# Shaping an antibody interface against a LuxR family regulator

Our target is a LuxR family transcriptional regulator from Alcaligenaceae, or possibly one domain of it: MQRPSAPTELAELAGTPPAAPPKPLSQRERTCLHWAAVGKTSWETSLILGVSEHTVNFHLKNACRKLGVRTRRAAVVAALQRGVLGPLTDAPAPHS

Our starting binder is an antibody Fv: VH: QVQLQESGPGLVKPSQTLSLTCTVSAYSITSGSQWNWIRQHPGKGLEWIGYITPLGLTDYNPSLKSRVTISRDTSKNQFSLKLSSVTAADTAVYYCARLDFRKGELSWGQGTTLTVSS VL: DIQMTQSPSSLSASVGDRVTITCRASQNIDRDLAWYQQKPGKVPKPLIYSASKLQSGVPSRFSGSGSGTDFTLTISSLQPEDVATYFCHQNIYSEHTFGAGTKLELK

Residues are numbered sequentially along each chain, not by an antibody scheme. Every structure and every effect on binding here comes from computation, and none is measured.

Let's walk across the site. Heavy-chain Phe101, in the H3 loop, lies against target Trp43, Ser46, Leu47, Gly50, Val51 and Ser52, and shares a backbone hydrogen bond with target Glu53. The heavy-chain H2 loop meets target Ile48, Gly50 and Pro94. The light-chain L1 and L3 loops cover a helix bearing target His54, Thr55, Phe58 and Lys61. We build each mutant on the best design so far, which we call the baseline, and compare the two.

## The H2 and L3 loops

We begin with heavy-chain L55I, in H2, which comes out far behind in the prediction. The leucine rests against target Ile48, whereas isoleucine only grazes that residue and its neighbour Leu47. The two side chains are equal in size and similarly hydrophobic, so shape is the likely issue: isoleucine branches closer to the backbone.

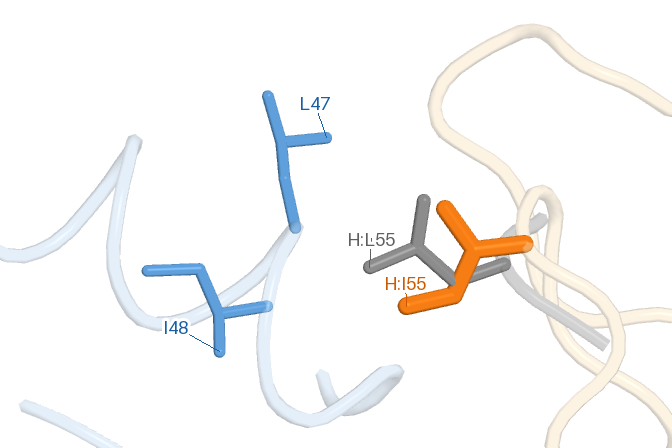
Heavy-chain L55I beside target Leu47 and Ile48, with the old side chain in gray, the new one in orange and target residues in blue. These views use one predicted model apiece and draw its polar contacts as dashes; the text counts only contacts that most of the models share.

Over in L3, light-chain Y93S is predicted to weaken binding. Tyrosine lies against target Phe58 and His59, while serine offers only a backbone hydrogen bond to His59. Light-chain Ile92 also loses its contact with target His54. Heavy-chain Asp59 gains a salt bridge to target Arg28, and light-chain Ser94 meets that arginine too, but these gains apparently do not repay the lost packing.

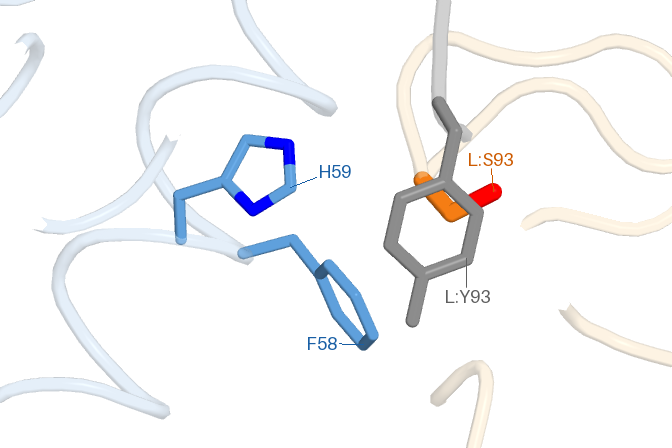
Light-chain Y93S with target Phe58 and His59.

Now we pair heavy-chain L57Y, in H2, with light-chain D30N, in L1. Together they are predicted to impair binding severely. In the baseline, the leucine touches target Pro94, and the aspartate meets target Phe58 and forms a salt bridge with target Lys61. Asparagine lacks the charge for that bridge, but the mutant cannot be placed reliably on the target, so we cannot say which replacement matters.

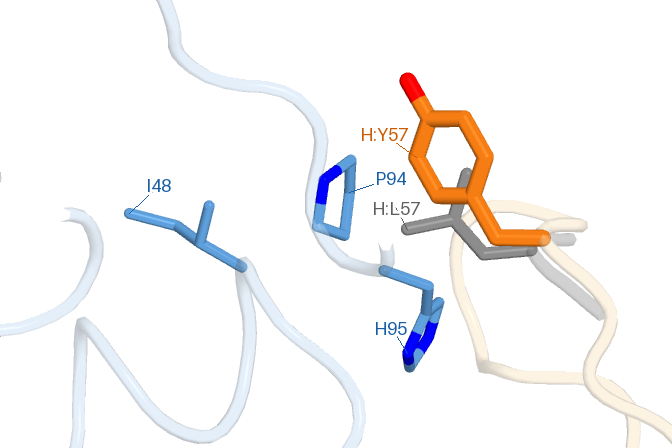
Heavy-chain L57Y with target Ile48, Pro94 and His95.

The next mutant combines heavy-chain Y51Q and D59N, both in H2, with light-chain Y93T, and it falls far behind in the prediction. Beforehand, heavy-chain Tyr51 just brushes target Arg28, Gly50 and Val51, and heavy-chain Asp59 has no stable partner. Removing two aromatic rings, including the one against target Phe58, may be costly, but the new pose is too uncertain to tell us.

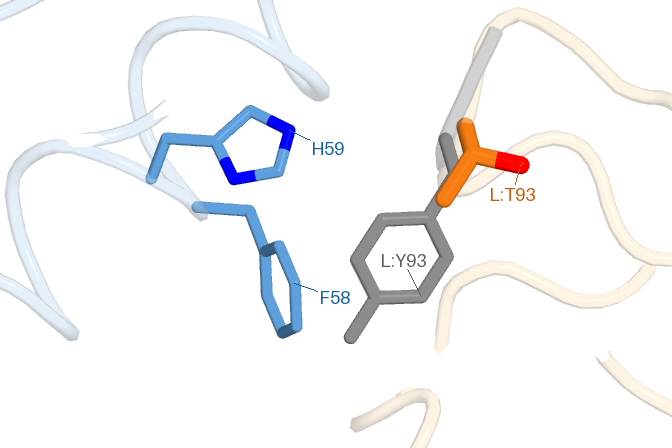
Light-chain Y93T, laid onto the baseline's pose, with target Phe58 and His59.

## The light-chain face and its heavy-chain neighbours

Take heavy-chain G32A, in H1, together with light-chain D30E and D32G, in L1. This set is predicted to weaken binding greatly. The alanine gains contact with target Trp43, and the glutamate preserves both the packing against target Phe58 and the bridge to Lys61. The glycine gives up most of the aspartate's contact with target His54. Those modest changes do not explain so large a drop.

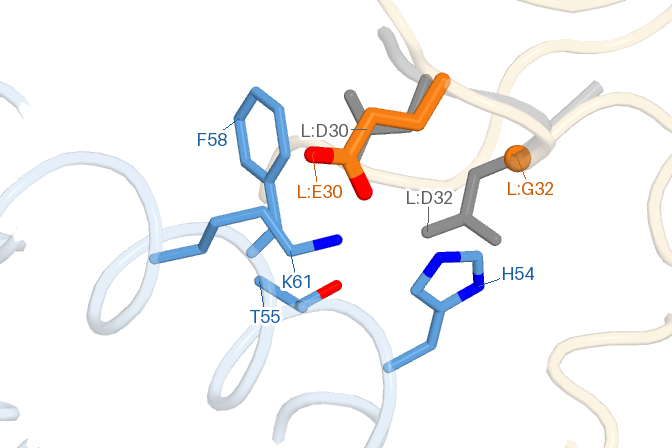
Light-chain D30E and D32G with target His54, Thr55, Phe58 and Lys61.

Within L3, light-chain N91Y with S94Q comes out behind in the prediction. The asparagine's backbone hydrogen bond to target Thr55 disappears, and the tyrosine hardly reaches that residue. The glutamine hydrogen-bonds to target His95, where serine only skims target Arg28. Meanwhile, light-chain Asp30 trades its bridge to target Lys61 for a hydrogen bond to target His54. The new contacts seem to be worth less than the ones they displace.

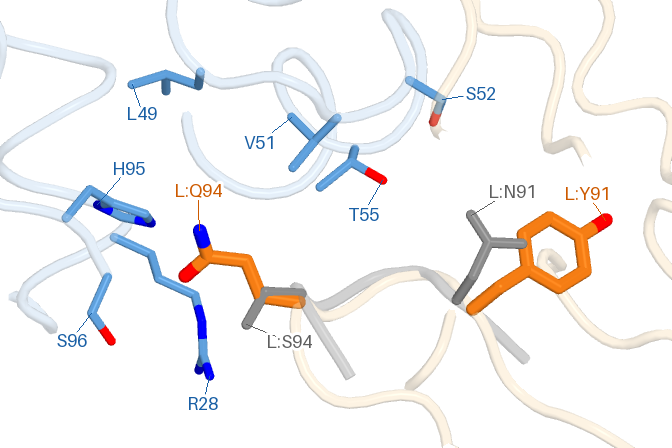
Light-chain N91Y and S94Q with target residues including Arg28, Ser52, Thr55 and His95.

What about light-chain N28M and D32Q, in L1, plus light-chain Y93L? The combination is predicted to impair binding. Position 28 still only grazes target Phe58, and position 32 still rests on target His54. Leucine at 93 keeps target Phe58 but loses His59, which suggests that it covers this surface less well than a broad ring, though the replacement is not tested alone.

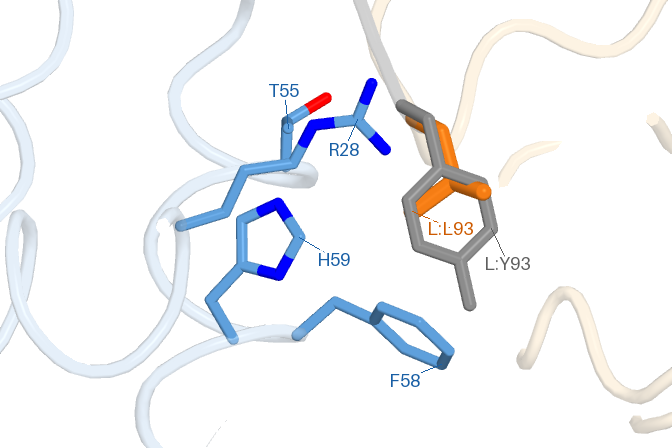
Light-chain Y93L with target Arg28, Thr55, Phe58 and His59.

Heavy-chain L55N with light-chain D32G and S94T also comes out behind in the prediction. The polar asparagine makes only glancing contact with target Leu47 and Ile48, plausibly a poor substitute for leucine on a hydrophobic patch. The glycine lets go of target His54, the threonine merely brushes target Arg28 and Val51, and light-chain Tyr93 loses target His59. Any of these could contribute, and our baseline remains the starting design.

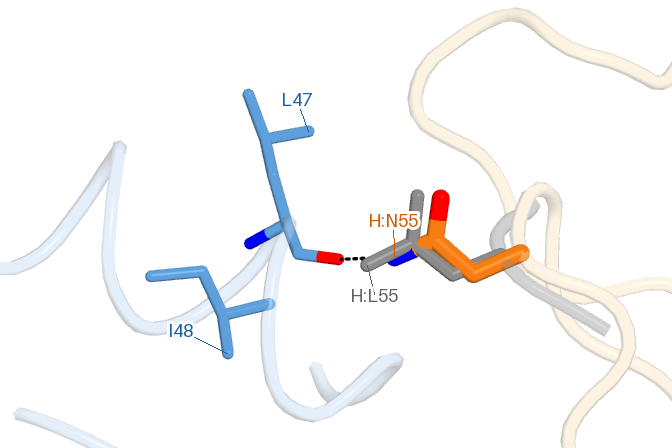
Heavy-chain L55N with target Leu47 and Ile48.

## The H3 loop and the adjoining light chain

We turn to heavy-chain F101L, which is predicted to strengthen binding. Leucine retains target Trp43, Leu47, Val51 and Ser52, along with the backbone hydrogen bond to Glu53, while shedding the ring's contacts with Ser46 and Gly50. Notice that touching more residues need not be better. Perhaps the smaller, more flexible side chain settles more comfortably here. We carry F101L forward in the new baseline.

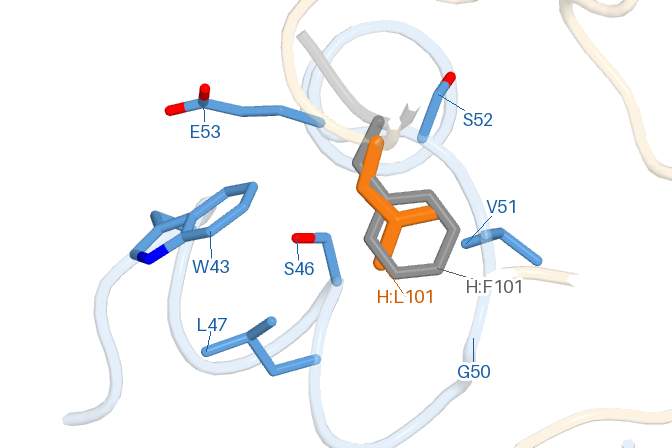
Heavy-chain F101L with target Trp43, Ser46, Leu47, Gly50, Val51, Ser52 and Glu53.

Adding heavy-chain R102I and light-chain D32L puts the design far behind in the prediction. In this baseline, the H3 arginine lies against target Trp43, forms a salt bridge with Glu53 and makes a backbone hydrogen bond to His54. Isoleucine keeps only the tryptophan contact. The leucine still meets target His54, but light-chain Asp30 loses its bridge to target Lys61. Losing both charge pairs is a plausible cause, despite new hydrogen bonds elsewhere.

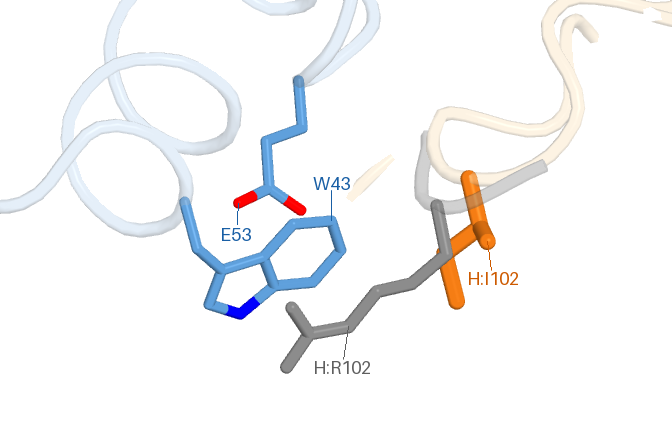
Heavy-chain R102I with target Trp43 and Glu53.

Light-chain Y93P, on its own, is predicted to impair binding sharply. Proline still touches target Phe58, but exchanges packing against His59 for a backbone hydrogen bond. Light-chain Asp30 comes away from target Phe58, while light-chain Asn91 gains a hydrogen bond to target Ser52. Proline both removes the aromatic ring and restricts the backbone, which may explain why it fares so poorly.

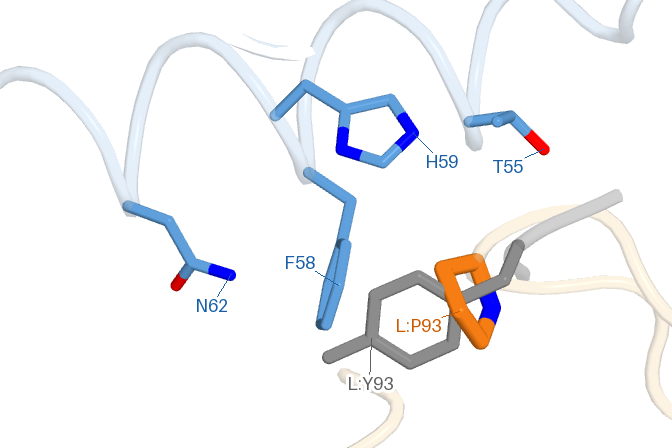
Light-chain Y93P with target Thr55, Phe58, His59 and Asn62.

With heavy-chain L101I and R102L plus light-chain Y93R, the mutant lands far behind in the prediction. No dependable pose emerges, so we have no new contacts to read. The set alters the leucine against target Trp43, removes the charge facing Glu53 and takes the ring away from Phe58, and we cannot separate those effects.

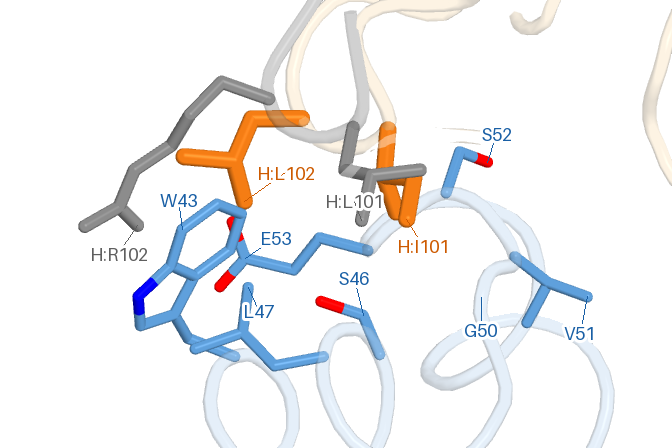
Heavy-chain L101I and R102L, laid onto the baseline's pose, with target residues including Trp43, Leu47 and Glu53.

## The stretch from target Leu47 to Thr55

Next come light-chain D32G and N91D, a pair that is predicted to improve binding. At position 32, packing against target His54 gives way to a backbone hydrogen bond with it. Aspartate at 91 keeps the backbone bond to target Thr55 and adds a hydrogen bond to Ser52, whose hydroxyl is a natural partner for a carboxylate. Light-chain Ile92 switches its backbone bond from target Thr55 to His59. We have seen D32G in two losing mutants, so its value may depend on its company. Neither replacement is isolated, and both join the baseline.

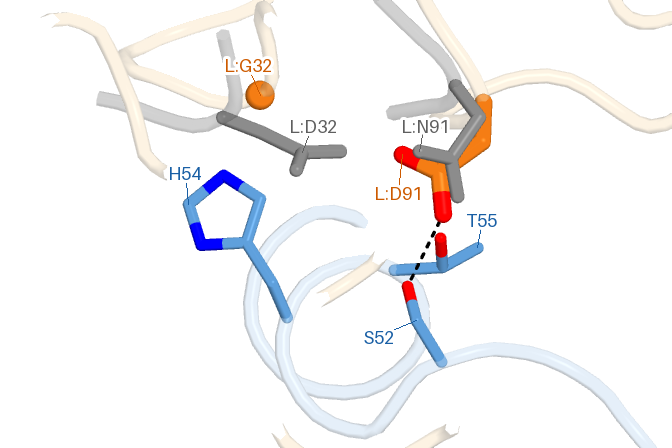
Light-chain N91D and D32G with target Ser52, His54 and Thr55.

Heavy-chain L101V and R102H, together with light-chain N28G, are predicted to weaken binding greatly. The baseline leucine now reaches target Gly50 as well as its earlier partners, the arginine pairs with target Glu53, and the asparagine scarcely meets target Phe58. Valine is shorter than leucine and histidine is mostly uncharged, so H3 may lose its hold, but the mutant's placement is too doubtful to confirm that.

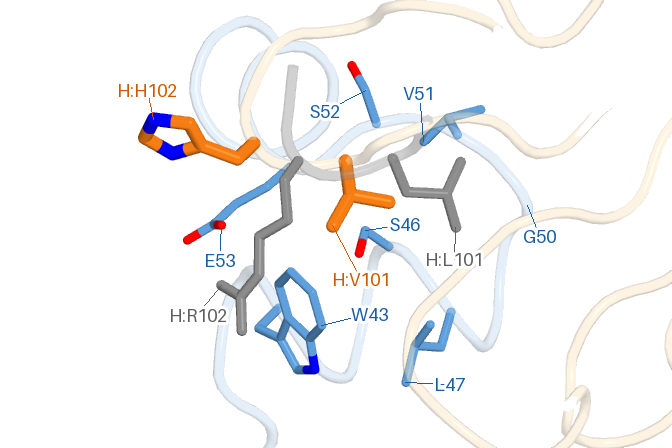
Heavy-chain L101V and R102H with target residues including Trp43, Leu47, Gly50 and Glu53.

Here is heavy-chain L101V alone, and it too comes out far behind in the prediction. Valine keeps target Trp43, Val51, Ser52 and the backbone bond to Glu53, but no longer reaches Leu47 or Gly50. Heavy-chain Thr53 also loses target Gly50, and light-chain Asp91 loses its bond to target Ser52. This single replacement is enough for a large loss, probably because the site needs the reach that leucine and phenylalanine provide.

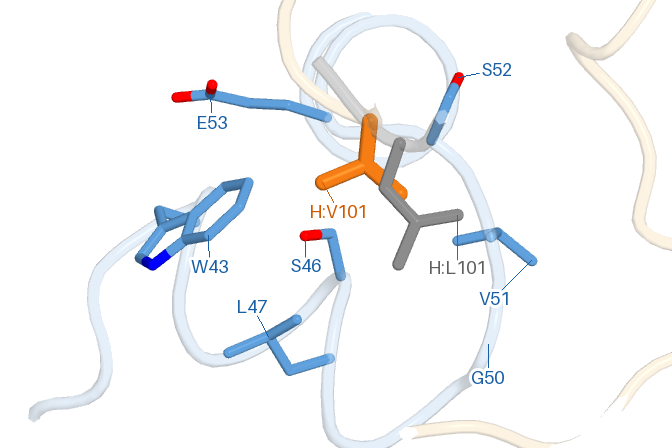
Heavy-chain L101V with target residues including Trp43, Leu47, Gly50 and Ser52.

Consider heavy-chain P54H, in H2, with light-chain R31I, in L1, and E95P, in L3. This mutant comes out ahead in the prediction. Where proline has no stable contact, the new heavy-chain histidine lies against target Leu47 and hydrogen-bonds to its backbone. The isoleucine settles against target His54, which the arginine only skims, and position 95 has no lasting contact before or after. Light-chain Ser50 gains a hydrogen bond to target His54, and light-chain Ile92 gains packing against target Thr55 while losing its bond to His59. Both chains may contribute, and we keep all three replacements.

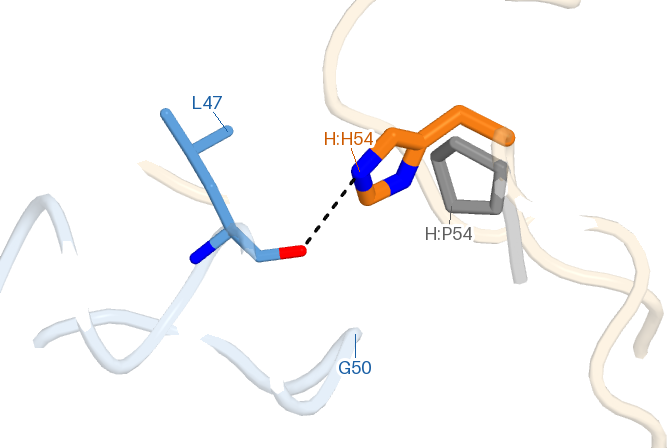
Heavy-chain P54H with target Leu47 and Gly50.

## The whole interface

The best design carries heavy-chain P54H and F101L with light-chain R31I, D32G, N91D and E95P. It comes out far ahead of the start in the prediction, and its interface is modelled with confidence.

Here is its sequence: VH: QVQLQESGPGLVKPSQTLSLTCTVSAYSITSGSQWNWIRQHPGKGLEWIGYITHLGLTDYNPSLKSRVTISRDTSKNQFSLKLSSVTAADTAVYYCARLDLRKGELSWGQGTTLTVSS VL: DIQMTQSPSSLSASVGDRVTITCRASQNIDIGLAWYQQKPGKVPKPLIYSASKLQSGVPSRFSGSGSGTDFTLTISSLQPEDVATYFCHQDIYSPHTFGAGTKLELK

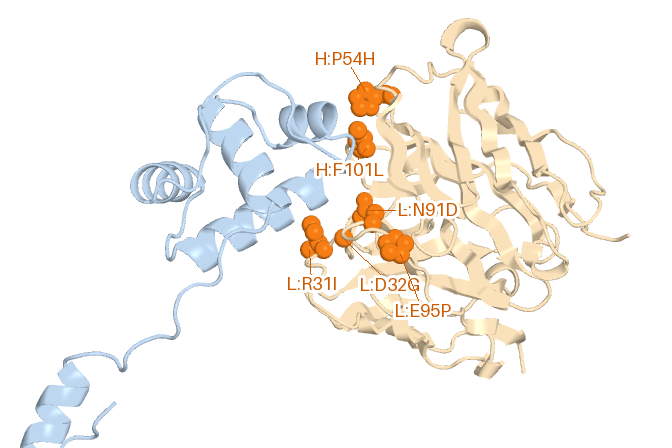
The whole final complex, with the target in pale blue, the binder in pale orange and side chains that differ from the start as orange spheres.

So what does this target want? On the heavy chain, the predictions favor leucine at 101, spanning target Trp43, Leu47 and the Gly50 to Ser52 loop, and leucine at 55, beside target Ile48. Single replacements support both choices. Combined replacements point to arginine at 102 to pair with target Glu53, and histidine at 54 to reach the backbone of target Leu47.

On the light chain, the predictions favor tyrosine at 93 against target Phe58. With less direct support, they favor an acidic residue at 30 facing target Lys61, aspartate at 91 bonding to target Ser52 and His54, and isoleucines at 31 and 92 around that histidine. Glycine at 32 is favored only in the company of aspartate at 91.

What they disfavor is valine at heavy-chain 101, isoleucine at heavy-chain 55, loss of the ring at light-chain 93, and combinations that give up the salt bridges to target Glu53 or Lys61.